# Designing a nanobody against CsoR

The target is the copper-sensing transcriptional repressor CsoR.

Target sequence: MNDEKKKAVQLLKTARGQIEGIIKMIEDERYCIDISNQLMAVTALIKKSNKHILEQHLHGCVKAAFENEADKEKKLEELNKVIAKLMGN

Starting nanobody, numbered sequentially along the chain: QVQLVESGGGLVQAGGSLRLSCAASGRLSNILFMGWFRQAPGKEREFVAVVFPQIGLIDYAHSVKGRFTISRDNAKNTVYLQMNSLKPEDTAVYYCAVLRKSGSGKKTVYWGQGTQVTVSS

This is the structural model for those sequences.
């Protein structure tokens, strides 16, 4: 597992722990705005994890498509898809 | 149709610097990436550096990080590769490449003719 994938896993593990804490906040009937703020923090962690995954994939696609690999055309299409996801989705 | 013209290659002593330029002309809308690749004799072509202009991401091969810098001049449609602390293993033909997506969605890679970089010990 490379460094970018390790970063994504660590962020997801942190998010998992925070989700468990949020469940307890809801069960304890904590103030809804406090719960909402914690949910937004988890969302940011998930988005950051996804960014690491997509950027790692982008690096691999460039290498594979242009270092005399078979499936060049498929790798270029995959590259286009990853760029589109990073641009606004 | 995209045309790419590289310049700036040559012979340089180890530890020296060179700056490669790649001037792009023709239909330049929807550029997905612009980048540099190299091929040494008897080896496969390898990635060196790339910029993805639509997302602002720059990436480098591990072997050149800290020594090479890719940059762009949007007004001149030119991408540069500043190569510092050159080593004999950097000796190769350097190619500029551009990936463009047409209005129909067709993705086409355009290559320059290559420029020779020779680093003597």
């Amino acid at each position: 597992m490379n460094d970018e994938k390790k970063k994504a896993v660590q962020l997801l593990k942190t998010a998992r722990g925070q989700i468990e804490g949020i469940i307890k906040m809801i069960e304890d009937e904590r103030y809804c705005i406090d719960i909402s703020n914690q949910l937004m923090a988890v969302t940011a962690l998930i988005k950051k994890s996804n960014k690491h995954i997509l950027e790692q994939h982008l690096h691999g696609c460039v290498k594979a498509a242009f270092e005399n690999e078979a499936d060049k055309e498929k790798k270029l299409e995959e590259l286009n898809k990853v760029i589109a996801k990073l641009m606004g989705n | 149709q995209v045309q790419l013209v590289e310049s700036g290659g040559g012979l340089v002593q180890a530890g020296g610097s060179l700056r490669l330029s790649c001037a792009a002309s023709g239909r330049l809308s929807n550029i997905l990436f612009m980048g540099w690749f190299r091929q040494a004799p008897g080896k496969e072509r390898e990635f060196v550096a790339v910029v993805f202009p639509q997302i602002g991401l720059i990436d480098y091969a591990h072997s050149v990080k800290g020594r090479f810098t890719i940059s762009r001049d949007n007004a001149k449609n030119t991408v540069y590769l500043q190569m510092n602390s050159l080593k004999p293993e950097d000796t190769a033909v350097y190619y500029c490449a551009v990936l463009r997506k047409s209005g129909s969605g067709k993705k086409t890679v355009y290559w320059g003719q290559g420029t020779q970089v020779t680093v003597s010990s």

All structures and binding effects here come from computer prediction, not from laboratory tests.

## p.Leu32Ile

When you put p.Leu32Ile into the binder's CDR1, predicted affinity falls. Neither this mutant nor the starting design has a reliable placement on the target, so contacts cannot explain the drop. Leu32 stays.

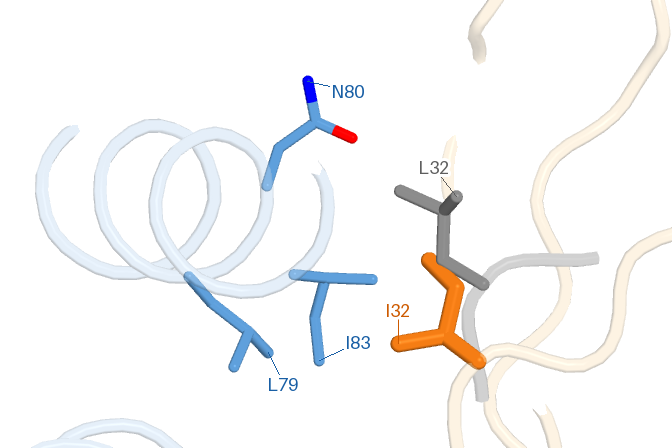
The p.Leu32Ile change near target Leu79, Asn80 and Ile83, with the old side chain gray, the new one orange and target residues blue. In every panel, a dashed line is a polar contact in that particular model; the discussion ignores those that don't recur across predictions.

## p.Phe52Leu and p.Ile55Leu

Carrying p.Phe52Leu and p.Ile55Leu in CDR2, the binder forms a weaker predicted interaction than the starting design. Both positions remain hydrophobic but change shape. The binding mode is still uncertain, neither change can be blamed alone, and both are dropped.

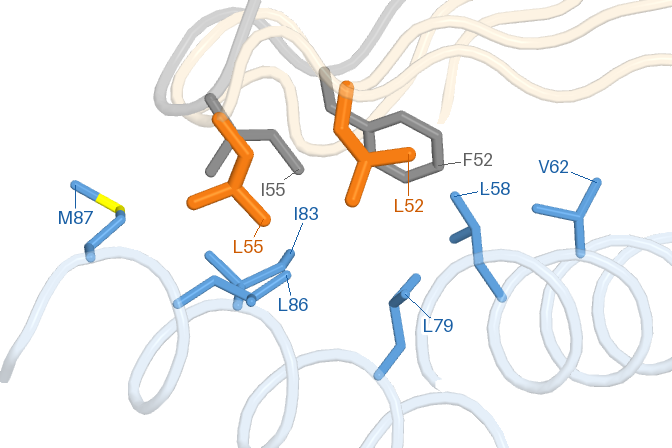
The p.Phe52Leu and p.Ile55Leu changes near target Leu58, Val62, Leu79, Ile83, Leu86 and Met87.

## p.Leu57Val

The p.Leu57Val mutant is predicted to bind on par with the starting design. Shortening this CDR2 side chain leaves the docking unresolved, and Leu57 stays.

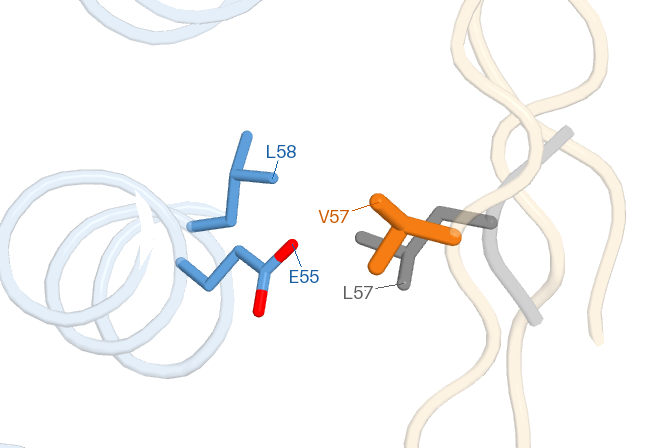
The p.Leu57Val change beside target Glu55 and Leu58.

## p.Val109Tyr

With p.Val109Tyr in CDR3, predicted affinity falls. Tyrosine is much bulkier than valine, but without a trustworthy pose I cannot call this a clash. Val109 stays.

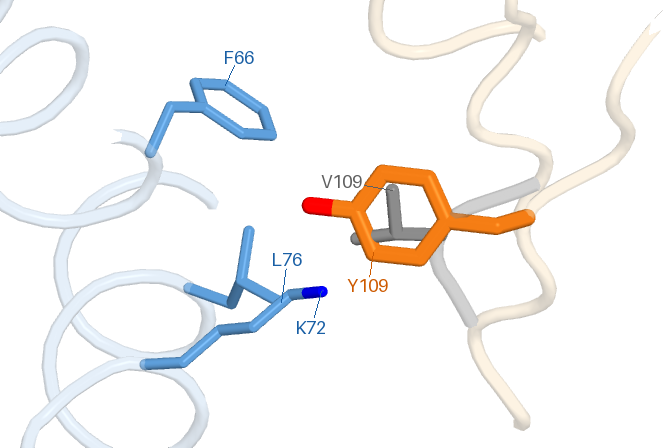
The p.Val109Tyr change near target Phe66, Lys72 and Leu76.

## p.Asp59Asn and p.Val109Ile

Carrying p.Asp59Asn and p.Val109Ile, the binder is expected to grip the target more weakly than the starting design. One change removes a CDR2 charge, and the other slightly enlarges a CDR3 side chain. No dependable contacts explain the result, and neither is kept.

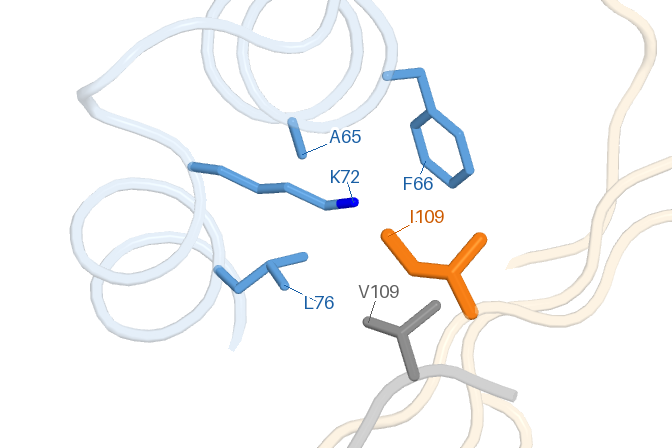
The p.Val109Ile change near target Ala65, Phe66, Lys72 and Leu76.

## p.Leu32Gln and p.Phe52Trp

For the mutant combining p.Leu32Gln and p.Phe52Trp, modelled binding is weaker than at the start. CDR1 gains a polar group and CDR2 a larger ring, but the placement remains too uncertain to interpret. Both are discarded.

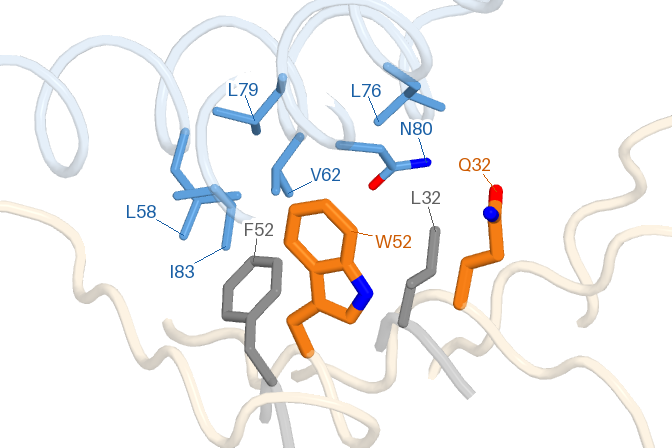
The p.Leu32Gln and p.Phe52Trp changes near target Leu58, Val62, Leu76, Leu79, Asn80 and Ile83.

## p.Asp59Ser

When you put p.Asp59Ser into CDR2, predicted affinity rises. A credible pose now appears, with binder Ser59 hydrogen-bonding to target Glu55 and His59 and resting against that glutamate. A small neutral hydroxyl may sit beside the acidic residue more easily than aspartate does, at least in this background. This becomes the best design so far.

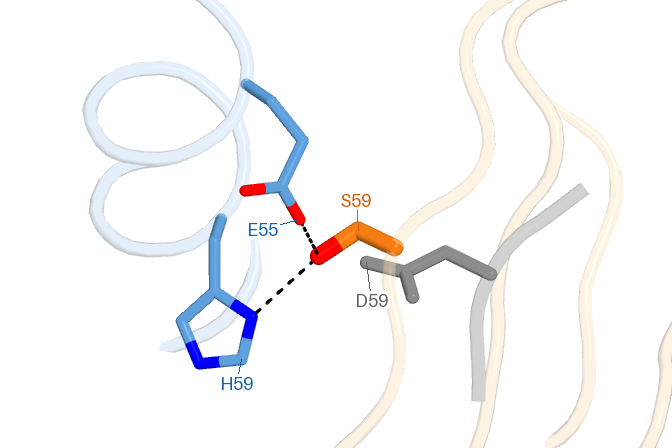
The p.Asp59Ser change beside target Glu55 and His59.

## p.Lys107Leu

Carrying p.Lys107Leu in CDR3, the binder forms a stronger predicted interaction than the best design so far. The lysine lies against target Leu76 and Glu77, making a salt bridge with the latter. Leucine gives up the bridge, keeps both neighbours and also reaches target Asn80. Nonpolar coverage of this helix seems worth more than the ion pair, and Leu107 is carried forward.

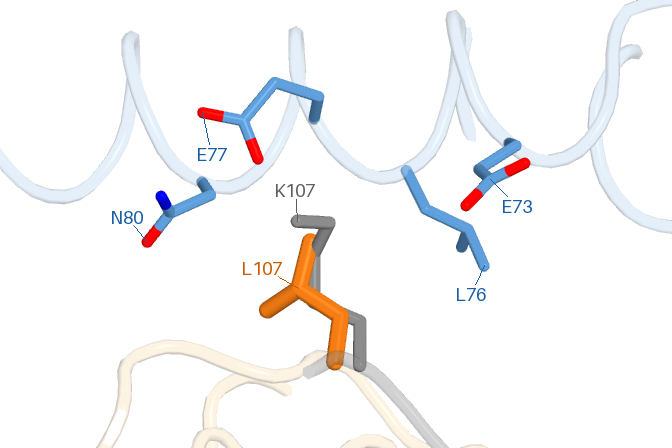
The p.Lys107Leu change near target Glu73, Leu76, Glu77 and Asn80.

## p.Leu57Tyr

The p.Leu57Tyr mutant has modelled binding on par with the best design so far. Leucine touches target Glu55, while tyrosine also hydrogen-bonds to its backbone and reaches target Leu58. Binder Val50 meets target Val62 too.

However, binder Ser59 loses its hydrogen bond to target Glu55, and binder Ile55 loses its backbone hydrogen bond to target Lys51 and its contact with target Ile83. Gains and losses apparently cancel, so Leu57 stays.

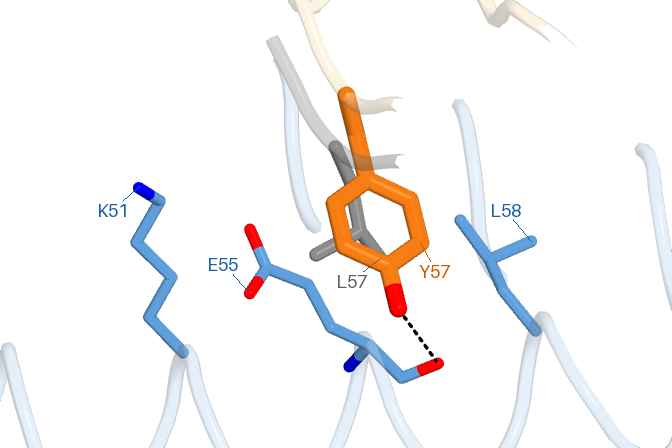
The p.Leu57Tyr change near target Lys51, Glu55 and Leu58.

## p.Gln54Leu and p.Ser59His

With p.Gln54Leu and p.Ser59His in CDR2, predicted affinity falls. Binder residue 54 touches target Met87 either way, but the histidine only grazes target Glu55, Leu58 and His59, losing serine's hydrogen bonds. Binder Ile55 also lets go of target Lys51 and Ile83, although binder Leu99 gains target Leu79. The lost bonds are a plausible cause, but the changes are not tested separately. Neither is kept.

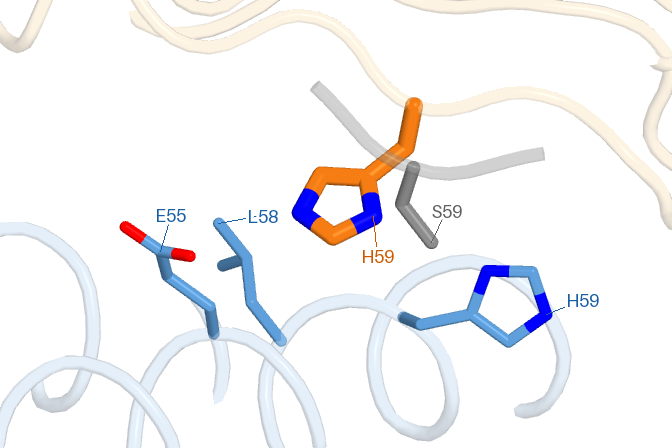
The p.Ser59His change near target Glu55, Leu58 and His59.

## p.Ile55Arg

Carrying p.Ile55Arg, the binder forms a far weaker predicted interaction than the best design so far. Isoleucine nestles against target Ile83 and Leu86, with a backbone hydrogen bond to target Lys51. With arginine, the complex no longer has a reliable pose. A long, charged side chain probably suits this greasy patch poorly, and Ile55 stays.

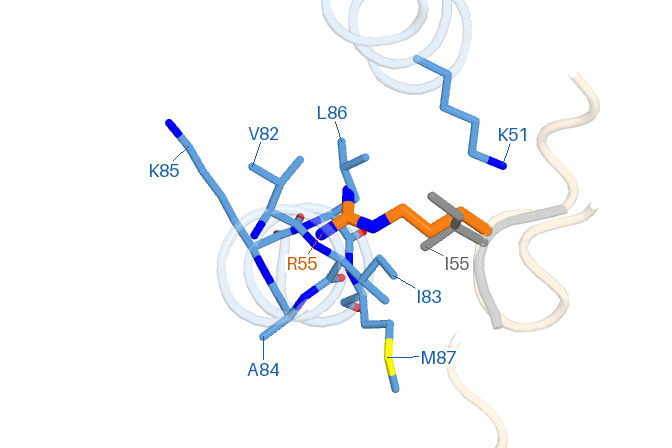
The p.Ile55Arg mutant laid onto the earlier design's pose, near target Lys51 and the stretch from Val82 to Met87.

## p.Phe33Leu and p.Ser59Asp

For the mutant with p.Phe33Leu and p.Ser59Asp, computed binding is stronger than that of the best design so far. In CDR1, Phe33 contacts target Phe66 and Leu79, whereas Leu33 contacts target Val62 and Phe66. The restored Asp59 leans on and hydrogen-bonds to target His59, without serine's bond to target Glu55.

Binder Leu99 picks up target Leu79 as binder Phe52 leaves it. The binder also loses the Ile55 backbone bond to target Lys51 and the Lys101 contact with target Asn80. Both changes are kept, and neither gets sole credit. Since aspartate returns, the preference at binder position 59 may depend on the surrounding packing.

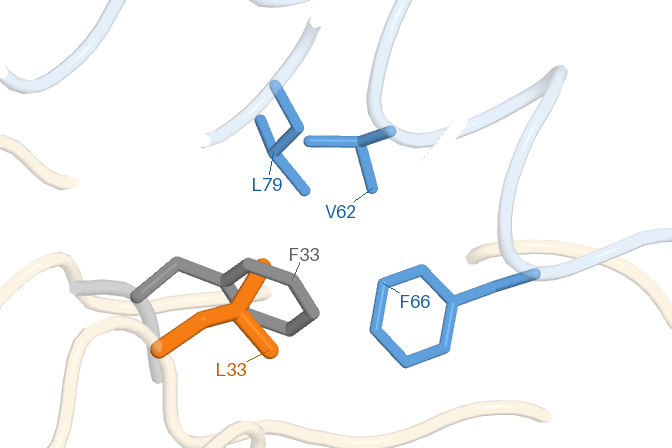
The p.Phe33Leu change near target Val62, Phe66 and Leu79.

## p.Ile55Met

When you put p.Ile55Met into the binder, predicted affinity holds. Isoleucine now contacts target Leu86 and Met87, and methionine adds target Ile83, while binder Ala97 meets target Phe66. The patch seems to accept another hydrophobic shape without rewarding the extra reach. Ile55 stays.

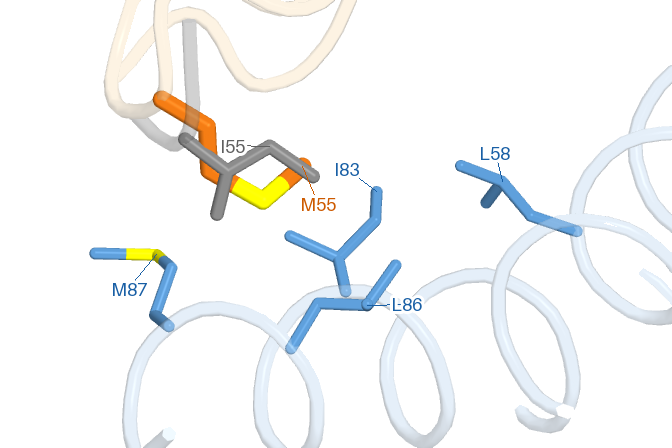
The p.Ile55Met change near target Leu58, Ile83, Leu86 and Met87.

## p.Phe52Trp

Carrying p.Phe52Trp alone, the binder forms a far weaker predicted interaction than the best design so far. Phenylalanine sits against target Leu58, Val62 and Ile83. Tryptophan keeps these and adds target Leu79, but binder Leu33 loses target Val62. The contacts hardly explain so large a drop, though the bigger ring may crowd its neighbours. Phe52 stays.

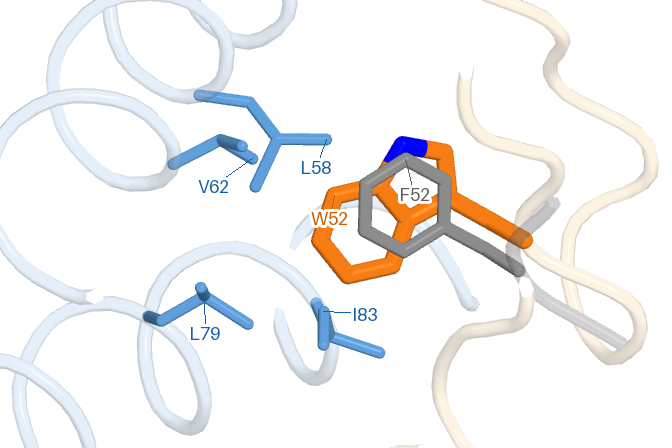
The p.Phe52Trp change among target Leu58, Val62, Leu79 and Ile83.

## p.Leu32Ile, p.Phe52Tyr, p.Ile55Val and p.Arg100Asp

The mutant combining p.Leu32Ile, p.Phe52Tyr, p.Ile55Val and p.Arg100Asp is predicted to bind more strongly than the best design so far. Binder Leu32 rests on target Ile83, while Ile32 only brushes target Leu79, Asn80 and Ile83. Binder Tyr52 keeps target Leu58 and Ile83 but leaves Val62. Binder Val55 adds target Ile83 to Leu86 and Met87. CDR3 residue 100 has no persistent target contact with either charge.

Elsewhere, binder Ala97 gains target Phe66, while binder Leu33 and Leu99 lose target Val62 and Leu79, respectively. These contacts do not single out a cause. All four changes are carried forward, including p.Leu32Ile, which was unfavorable alone in the starting design.

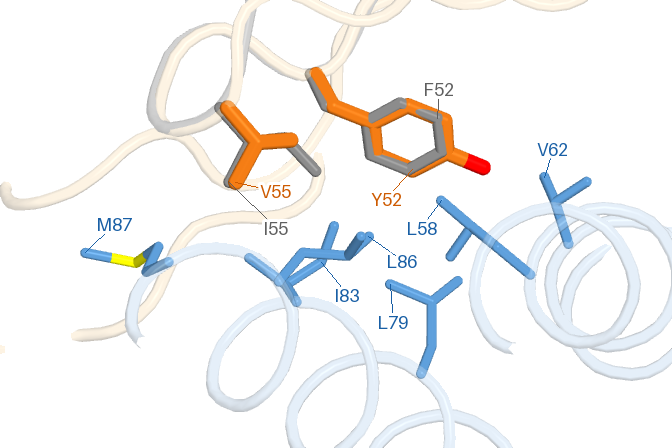
The p.Phe52Tyr and p.Ile55Val changes near target Leu58, Val62, Leu79, Ile83, Leu86 and Met87.

## p.Tyr52Thr

With p.Tyr52Thr, predicted affinity falls. Tyrosine spans target Leu58 and Ile83, but threonine reaches only Ile83. Binder Val55 loses target Ile83, although binder Leu33 and Leu99 both gain target Leu79. Threonine is probably too short to span the site, so Tyr52 stays.

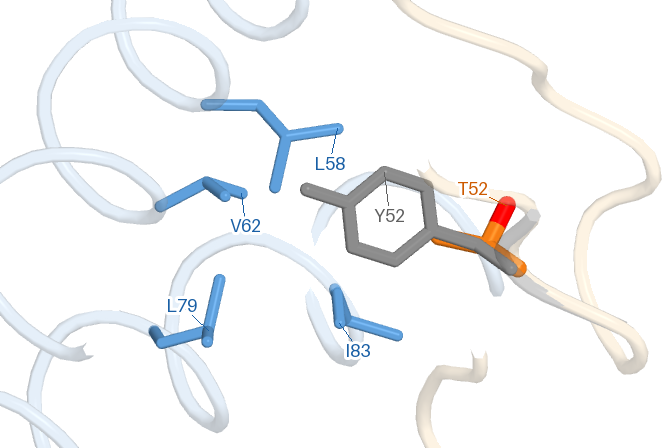
The p.Tyr52Thr change near target Leu58, Val62, Leu79 and Ile83.

## p.Ser29Phe

Carrying p.Ser29Phe in CDR1, the binder forms a predicted interaction that roughly matches the best design so far. Neither side chain makes lasting contact with the target, which probably explains the indifference. Ser29 stays.

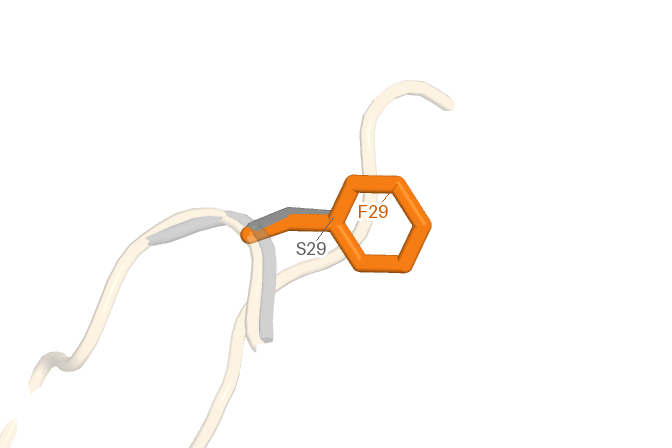
The p.Ser29Phe change, with no target residue close enough to be drawn.

## The final design

The best design overall carries p.Leu32Ile, p.Phe33Leu, p.Phe52Tyr, p.Ile55Val, p.Arg100Asp and p.Lys107Leu. It is predicted to bind far better than the starting design, with moderate confidence in its interface.

Final sequence: QVQLVESGGGLVQAGGSLRLSCAASGRLSNIILMGWFRQAPGKEREFVAVVYPQVGLIDYAHSVKGRFTISRDNAKNTVYLQMNSLKPEDTAVYYCAVLDKSGSGKLTVYWGQGTQVTVSS

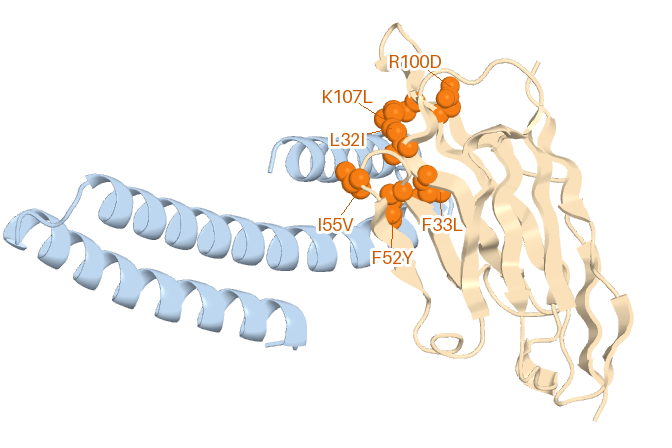
The whole final complex, with the target pale blue, the binder pale orange and side chains that differ from the start as orange spheres.

## What CsoR wants from a binder

The predictions favor hydrophobic coverage of the target's helices. Target Phe66 is a hub, contacted by binder Leu33, Ala97 and Val109 and by framework Phe37 and Trp111. Framework Phe47 covers target His59, Val62, Lys63 and Glu67, while framework Arg45 forms a salt bridge with target Glu69.

At binder position 52, the models favor phenylalanine or tyrosine across target Leu58 and Ile83. Position 55 suits valine, isoleucine or methionine against target Ile83, Leu86 and Met87. Position 107 prefers leucine to lysine beside target Leu76, Glu77 and Asn80. Position 59 appears to suit a compact hydrogen-bonding partner for target His59, either serine or aspartate depending on context.

The predictions argue against arginine at binder position 55, tryptophan or threonine at 52 and, less firmly, tyrosine at 109. They show no benefit from aromatic bulk at 29 or 57, and extra contacts alone do not guarantee better modelled binding.